The target was the vesicle transport v-SNARE N-terminal domain-containing protein from Mesangiospermae.

Target sequence: MSEVFEGYERQYCELSTNLSRKCSSASLLPDGDQKKEKYSEIQSGLDDADALIRKMDLEARSLQPNVKAMLLAKLREYKSDLNKLKREFKRISSSDAHEELLESGKADPNVVHSHFCFDFA

Starting minibinder: PTLVALYQMISREAIMYVLENNLYNEEVDNLVFRKERSMRKIVFAADDDPEARRRIERVGEDLMRELREIAAKKRAQ

Backbone model:
Amino acid sequence: MSEVFEGYERQYCELSTNLSRKCSSASLLPDGDQKKEKYSEIQSGLDDADALIRKMDLEARSLQPNVKAMLLAKLREYKSDLNKLKREFKRISSSDAHEELLESGKADPNVVHSHFCFDFA
Amino acid sequence: PTLVALYQMISREAIMYVLENNLYNEEVDNLVFRKERSMRKIVFAADDDPEARRRIERVGEDLMRELREIAAKKRAQ
Repeated sequence: MSEVFEGYERQYCELSTNLSRKCSSASLLPDGDQKKEKYSEIQSGLDDADALIRKMDLEARSLQPNVKAMLLAKLREYKSDLNKLKREFKRISSSDAHEELLESGKADPNVVHSHFCFDFA
Repeated sequence: PTLVALYQMISREAIMYVLENNLYNEEVDNLVFRKERSMRKIVFAADDDPEARRRIERVGEDLMRELREIAAKKRAQ
């Protein structure tokens, strides 16, 4: 087993969990410096998570074929999870930008309503 | 230990068992993947509480039981 891979994996899992929680709590914060700072932290963390995935990928590819296969399967899921988190963050930060526009009285009410509709197709 | 550390310990045990007993094939790969996925879902979704830990441990116990059964079947051939 690779201690190097597990070290990166631990950092990634802890970071990913933290980012998911920050996304949830940040969307509930009132507009202001606190919210902006939290969004900046989330973006920086997403970049760090990408770097950790790249490091895990390089390490896994250096290992025995059977170990490599099992670790690359893990990485495929980590990449998918991170992409979901990135899309969620983009949705939250864009929704807040639209809400700010509505507060200023510039937005079409129908545009706001479309942001609250689910599209699962 | 954290939920991540618990997951890593179980994952390491399973992977090492597979390698040490020469069990790797498509069936084993799929089994390990499904059990690891189940544990990771708990790690990423749950607060660190006794119930979450028990769920991860149960998945790990089931995984090792199934791997031991596969190893025993291979030896009987």

Every structure and binding outcome here is a prediction from a modeled interface, not a measurement.

## Design 1

Introducing Ile15Leu, Phe44Tyr and Asp47Ala into the binder lowered its predicted affinity. On helix 1, Leu15 kept isoleucine's contact with target Met70 but lost Met1. On helix 2, Tyr44 only grazed target Cys13 and Tyr78, where phenylalanine had packed, and loop residue Ala47 gave up a salt bridge to target Arg21. Any of these losses could have mattered, and the start remained the incumbent.

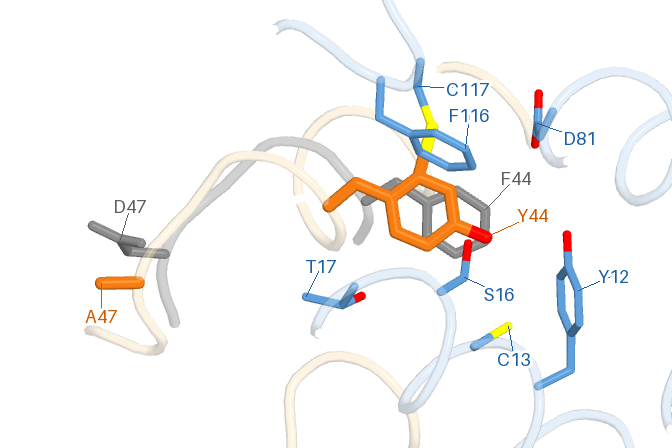
Phe44Tyr and Asp47Ala with target residues including Cys13, Thr17 and Asp81 (old side chains gray, new orange, target blue). Here and below, any dashes link polar atoms that lie close in one sampled model; the text follows the consensus of the predictions, so the two can differ.

## Design 2

Predicted binding with Tyr24Ala, Arg40Phe and Val43Met worsened sharply. The binder's loop residue Tyr24 had rested against target Asn66 and Met70, while Arg40 on helix 2 had paired with target Glu77. Val43 had no steady partner. The variant could not be placed reliably, so blaming the lost ring or charge is only an inference.

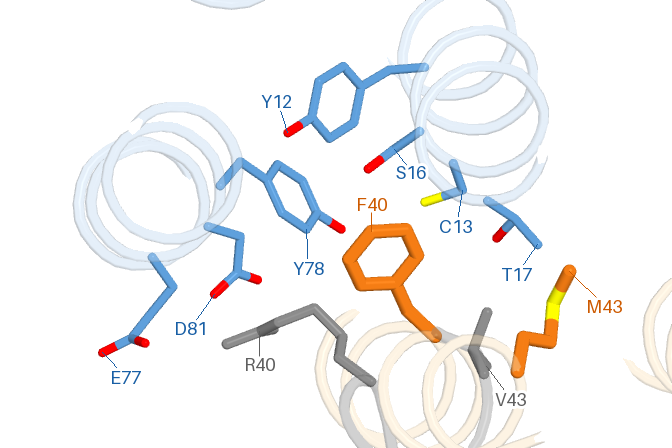
Arg40Phe and Val43Met with target Thr17, Glu77, Tyr78 and Asp81.

## Design 3

With the incumbent as the baseline, Leu19Glu, Asp29Ile and Val43Ile lowered modeled affinity. Glu19 put a charge on helix 1 where leucine had packed against the target's hydrophobic Val67, plausibly a poor trade. Ile29 settled onto target Met70 and Ile43 found no lasting contact, while binder Phe33 and Phe44 both lost packing.

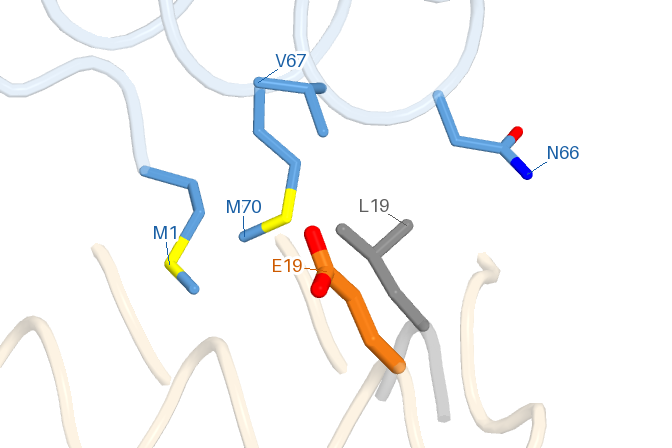
Leu19Glu near target Asn66, Val67 and Met70.

## Design 4

In the presence of Gln8His, predicted binding appeared greatly diminished. On helix 1, Gln8 had hydrogen-bonded to the target's Glu9 and Glu6 backbone and lain against its Arg10. A rigid imidazole may fit there less easily than a flexible side chain, though no dependable pose emerged to show it.

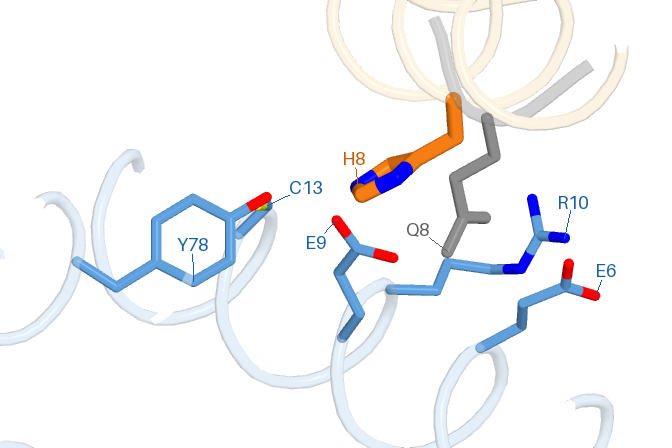
Gln8His beside target Glu6, Glu9 and Arg10.

## Design 5

The modeled complex suggested that Asp29Ile alone tightened binding, making this the new incumbent. The helix 2 aspartate had only brushed target Met70, whereas isoleucine packed against it, a better match for a nonpolar side chain. Binder Leu19 also gained target Asn66 and Met70, and binder Tyr7 hydrogen-bonded to target Tyr78, although Tyr24 and Phe44 of the binder each shed a contact. Design 3 had therefore probably suffered from its other mutations.

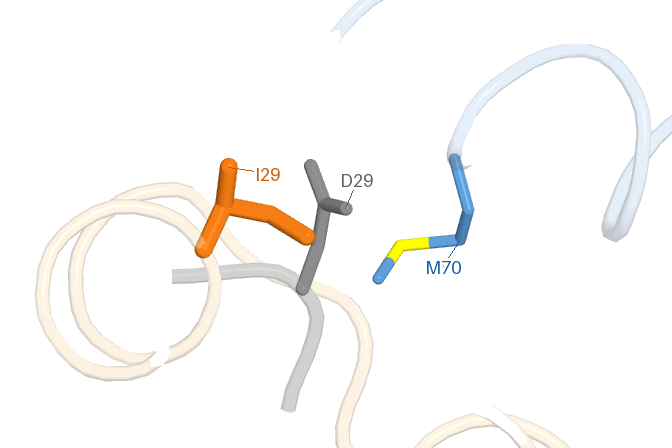
Asp29Ile next to target Met70.

## Design 6

Introducing Arg12Met, Ile15Val and Phe44Gly lowered predicted affinity substantially. On helix 1, Met12 still touched target Met1 and Glu6 but could not form arginine's salt bridge to the latter. The shorter Val15 lost target Met1, and Gly44 abandoned packing against target Cys13, Ser16, Thr17 and Phe118. Their individual costs could not be separated.

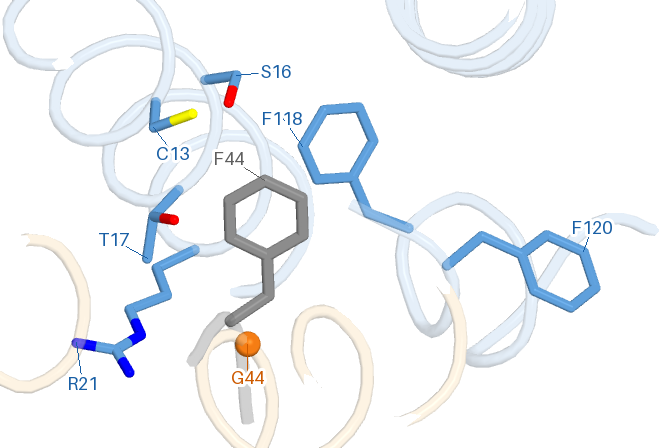
Phe44Gly with target Cys13, Ser16, Thr17 and Phe118.

## Design 7

Computed binding with Met16Ala worsened greatly. Met16 on helix 1 had leaned on target Met1, and alanine made no lasting contact. Binder Phe44 also lost target Phe118. Coming from a single mutation, this suggested that covering the target's N-terminal methionine mattered.

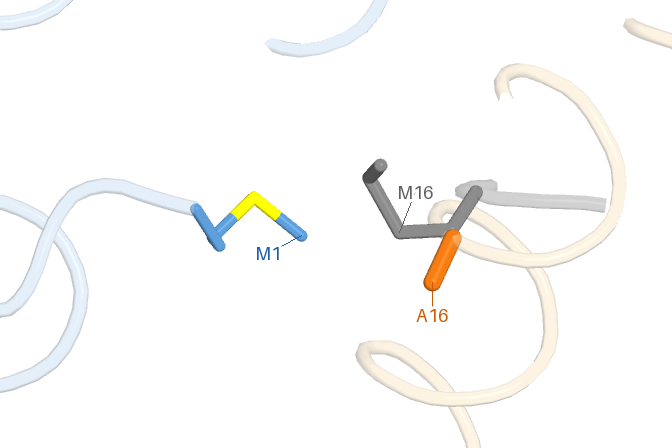
Met16Ala beside target Met1.

## Design 8

Against the incumbent, Arg12His, Phe33Tyr and Val43Gln lowered predicted affinity by a wide margin. His12 replaced the salt bridge to target Glu6 with a hydrogen bond. On helix 2, the more polar Tyr33 largely lost phenylalanine's packing against target Ala73, Lys74 and Glu77. Gln43 skimmed target Thr17 just as valine had, making the first two mutations likelier causes.

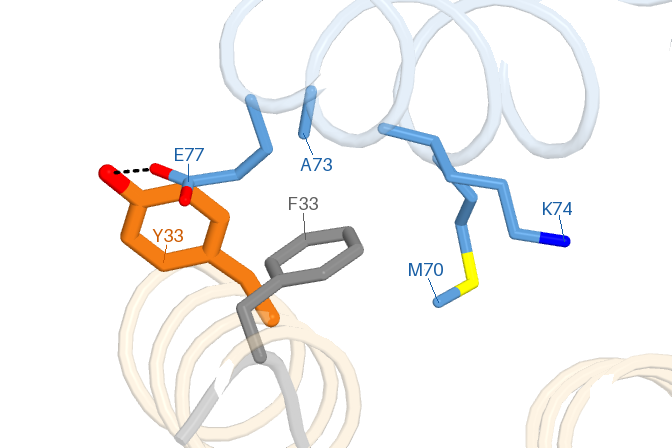
Phe33Tyr with target Ala73, Lys74 and Glu77.

## Design 9

With Asp47Thr present, modeled binding appeared much weaker, and the binder could not be positioned with confidence. In the incumbent, this loop aspartate made only glancing contact with target Arg21, so the contacts did not explain so large a drop.

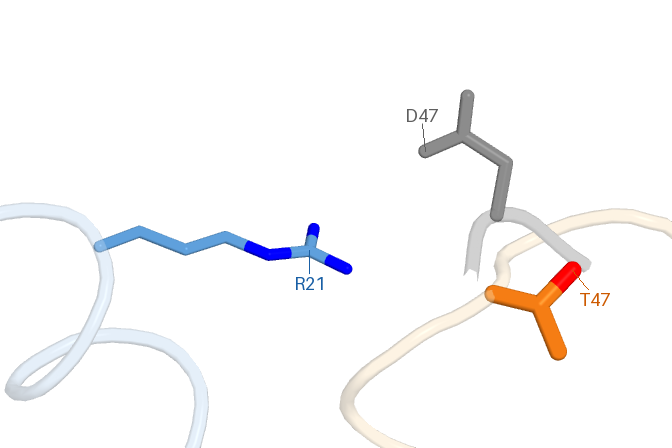
Asp47Thr, overlaid on the earlier design's pose, near target Arg21.

## Design 10

The model suggested that Gln8Leu, Lys41Tyr and Asp47Gln tightened binding, and all three joined Ile29 in the incumbent. Leu8 gave up glutamine's hydrogen bonds but still lay against target Glu9 and Arg10, presumably along their aliphatic stems. On helix 2, Tyr41 packed against target Phe118 and Ala121, where lysine had hardly engaged. Gln47 had no steady contact, and binder Val4 and Ile29 each lost one. No single mutation could claim the gain.

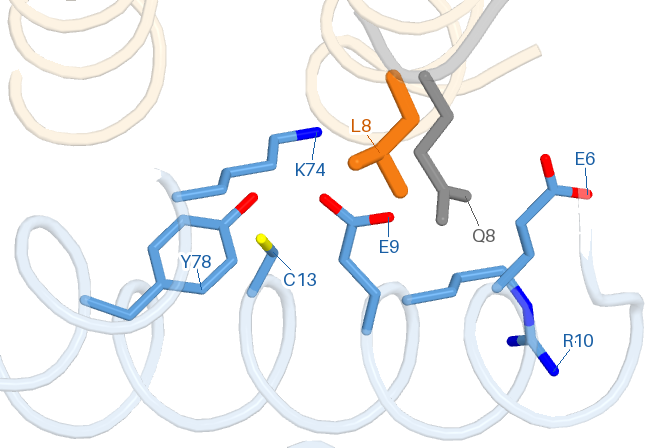
Gln8Leu beside target Glu6, Glu9 and Arg10.

## Design 11

Introducing Tyr41Lys, Phe44Pro and Gln47Asp kept predicted affinity about the same, so the incumbent stayed. Lys41 lost tyrosine's packing, and Pro44 lost target Thr17. In possible compensation, target Arg21 gained a salt bridge to binder Asp47 and hydrogen bonds to the binder backbone at Pro44 and Ala45.

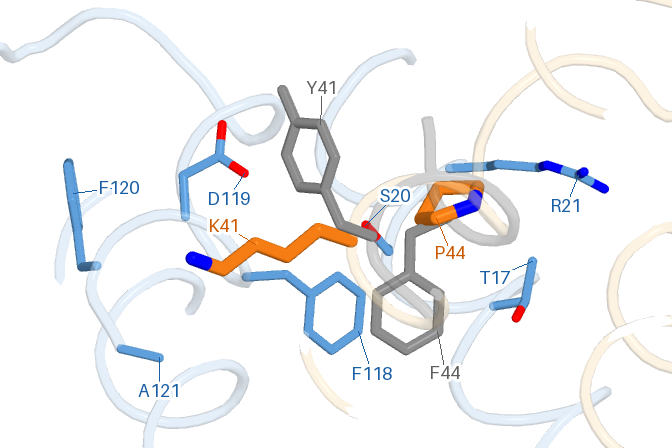
Phe44Pro and Tyr41Lys with target Thr17, Arg21, Phe118 and Ala121.

## Design 12

Predicted binding with Ile15Ser, Arg37Trp and Phe44Gln worsened severely, leaving no trustworthy pose. Ile15 had contacted target Met1, Met70 and Lys74, Arg37 on helix 2 had paired with target Glu77, and Phe44 had covered target Thr17. A small polar serine seemed ill suited to the two methionines, but the bulky tryptophan or the glutamine could also have contributed.

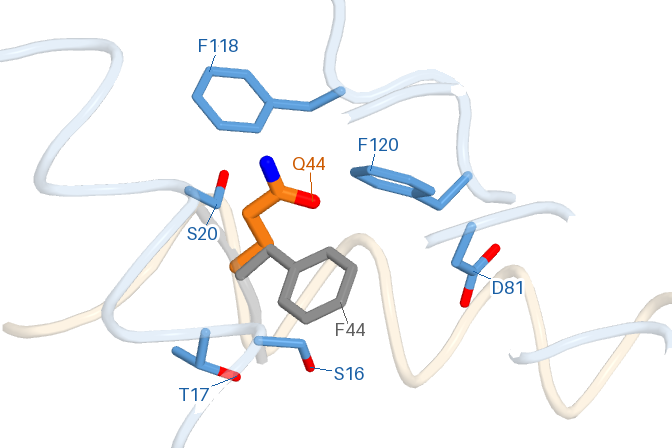
Phe44Gln, overlaid on the earlier design's pose, near target Ser16, Thr17 and Ser20.

## Design 13

Relative to the incumbent, Ile29Leu, Arg37Val and Phe44Ile kept computed affinity near baseline and were not retained. Leu29 reached target Met70 and Ala73, and Ile44 added target Ser20 and a backbone hydrogen bond to target Arg21. These gains may have offset target Glu77 losing its salt bridges to binder positions 37 and 40.

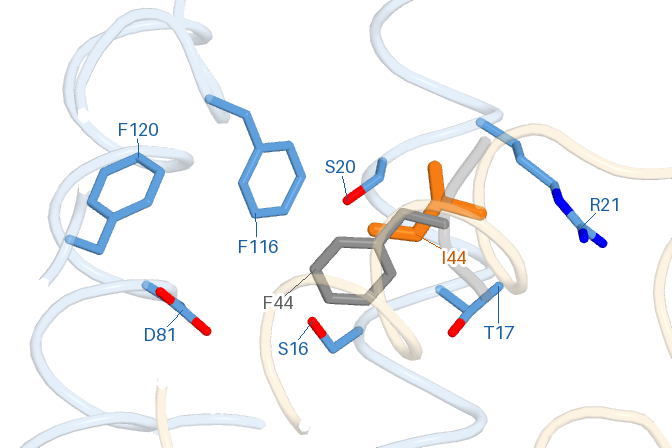
Phe44Ile with target Thr17, Ser20 and Arg21.

## Design 14

In the presence of Ile15Tyr, Ile29Phe and Arg40Leu, predicted binding appeared diminished. Tyr15 added target Leu71, and Phe29 rested on target Met70, but binder Leu19 and Phe33 lost packing. Leu40 forfeited salt bridges to target Glu77 and Asp81. Removing a positive charge from that acidic patch was a plausible cost, even though binder Arg37 picked up the aspartate.

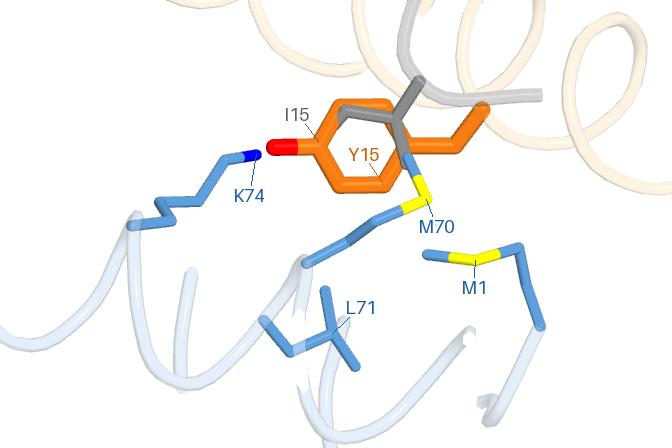
Ile15Tyr among target Met1, Met70, Leu71 and Lys74.

## Design 15

The modeled complex suggested that Tyr24Val, Phe33Met and Ser38Lys tightened binding, and this became the incumbent. Val24 kept target Met70 and exchanged Ala69 for Asn66, Met33 kept phenylalanine's partners, and Lys38 on helix 2 made no steady contact. Binder Ile29 and Val32 closed onto target Met70, and binder Glu36 paired with target Lys74. Replacing the rings may have let helix 2 seat better, though no mutation was isolated.

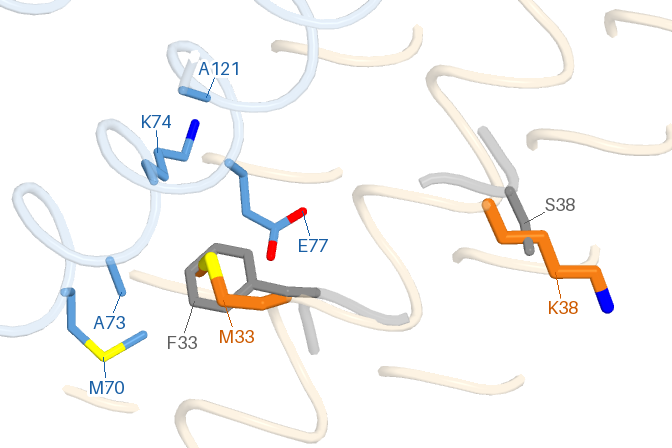
Phe33Met and Ser38Lys with target Ala73, Lys74, Glu77 and Ala121.

## Design 16

Introducing Val4Ile, Glu36Leu and Phe44Ala left predicted affinity roughly unchanged, and the incumbent stood. On helix 1, Ile4 kept target Cys13 and Glu14 and added Thr17. Leu36 lost the salt bridge to target Lys74, and Ala44 lost target Ser16 and Thr17. Either those contacts contributed little or the larger Ile4 compensated.

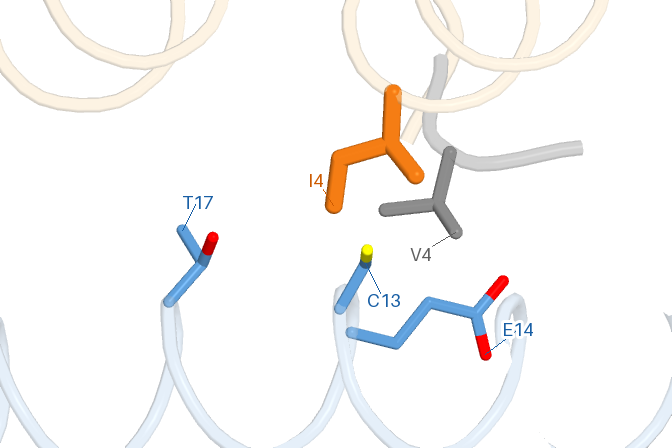
Val4Ile beside target Cys13, Glu14 and Thr17.

## What the predictions favored

Design 15 was best overall, with far stronger predicted binding than the start and a confidently modeled interface. It carried Gln8Leu, Tyr24Val, Asp29Ile, Phe33Met, Ser38Lys, Lys41Tyr and Asp47Gln.

Final sequence: PTLVALYLMISREAIMYVLENNLVNEEVINLVMRKERKMRYIVFAAQDDPEARRRIERVGEDLMRELREIAAKKRAQ

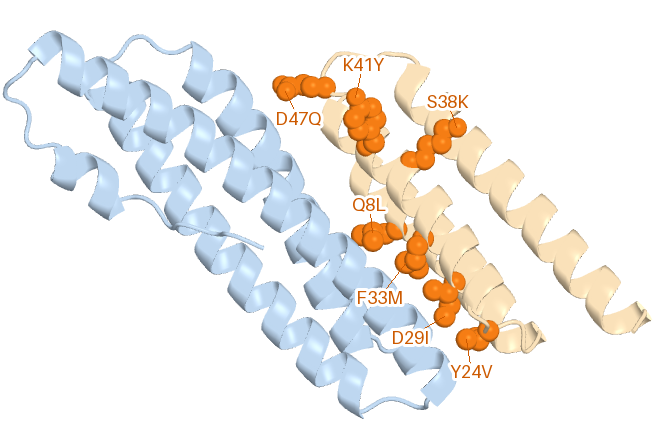
The whole final complex, with the target pale blue, the binder pale orange and side chains that differ from the start as orange spheres.

The predictions favored hydrophobic cover over target Met1, Val67 and Met70, supplied by binder Ile15, Met16, Leu19, Val24 and Ile29. Single mutations supported a long side chain at 16 and a nonpolar one at 29. Binder Leu8 and Met33 added nonpolar packing against charged target side chains.

Around this core, the best design matched charges: binder Arg12 with target Glu6, binder Arg40 with target Glu77 and Asp81, and the apparently more replaceable binder Glu36 and Arg37 with target Lys74 and Glu77. Binder Tyr7 and Ser11 hydrogen-bonded to target Tyr78 and Lys74, respectively. Position 44 accepted proline, isoleucine or alanine alongside other mutations.

The clearest things to avoid in the binder were histidine at 8, alanine at 16 and threonine at 47. On the weaker evidence of combined mutations, the predictions also disfavored replacing Ile15, putting glutamate at 19, or removing arginine from 12 or 40.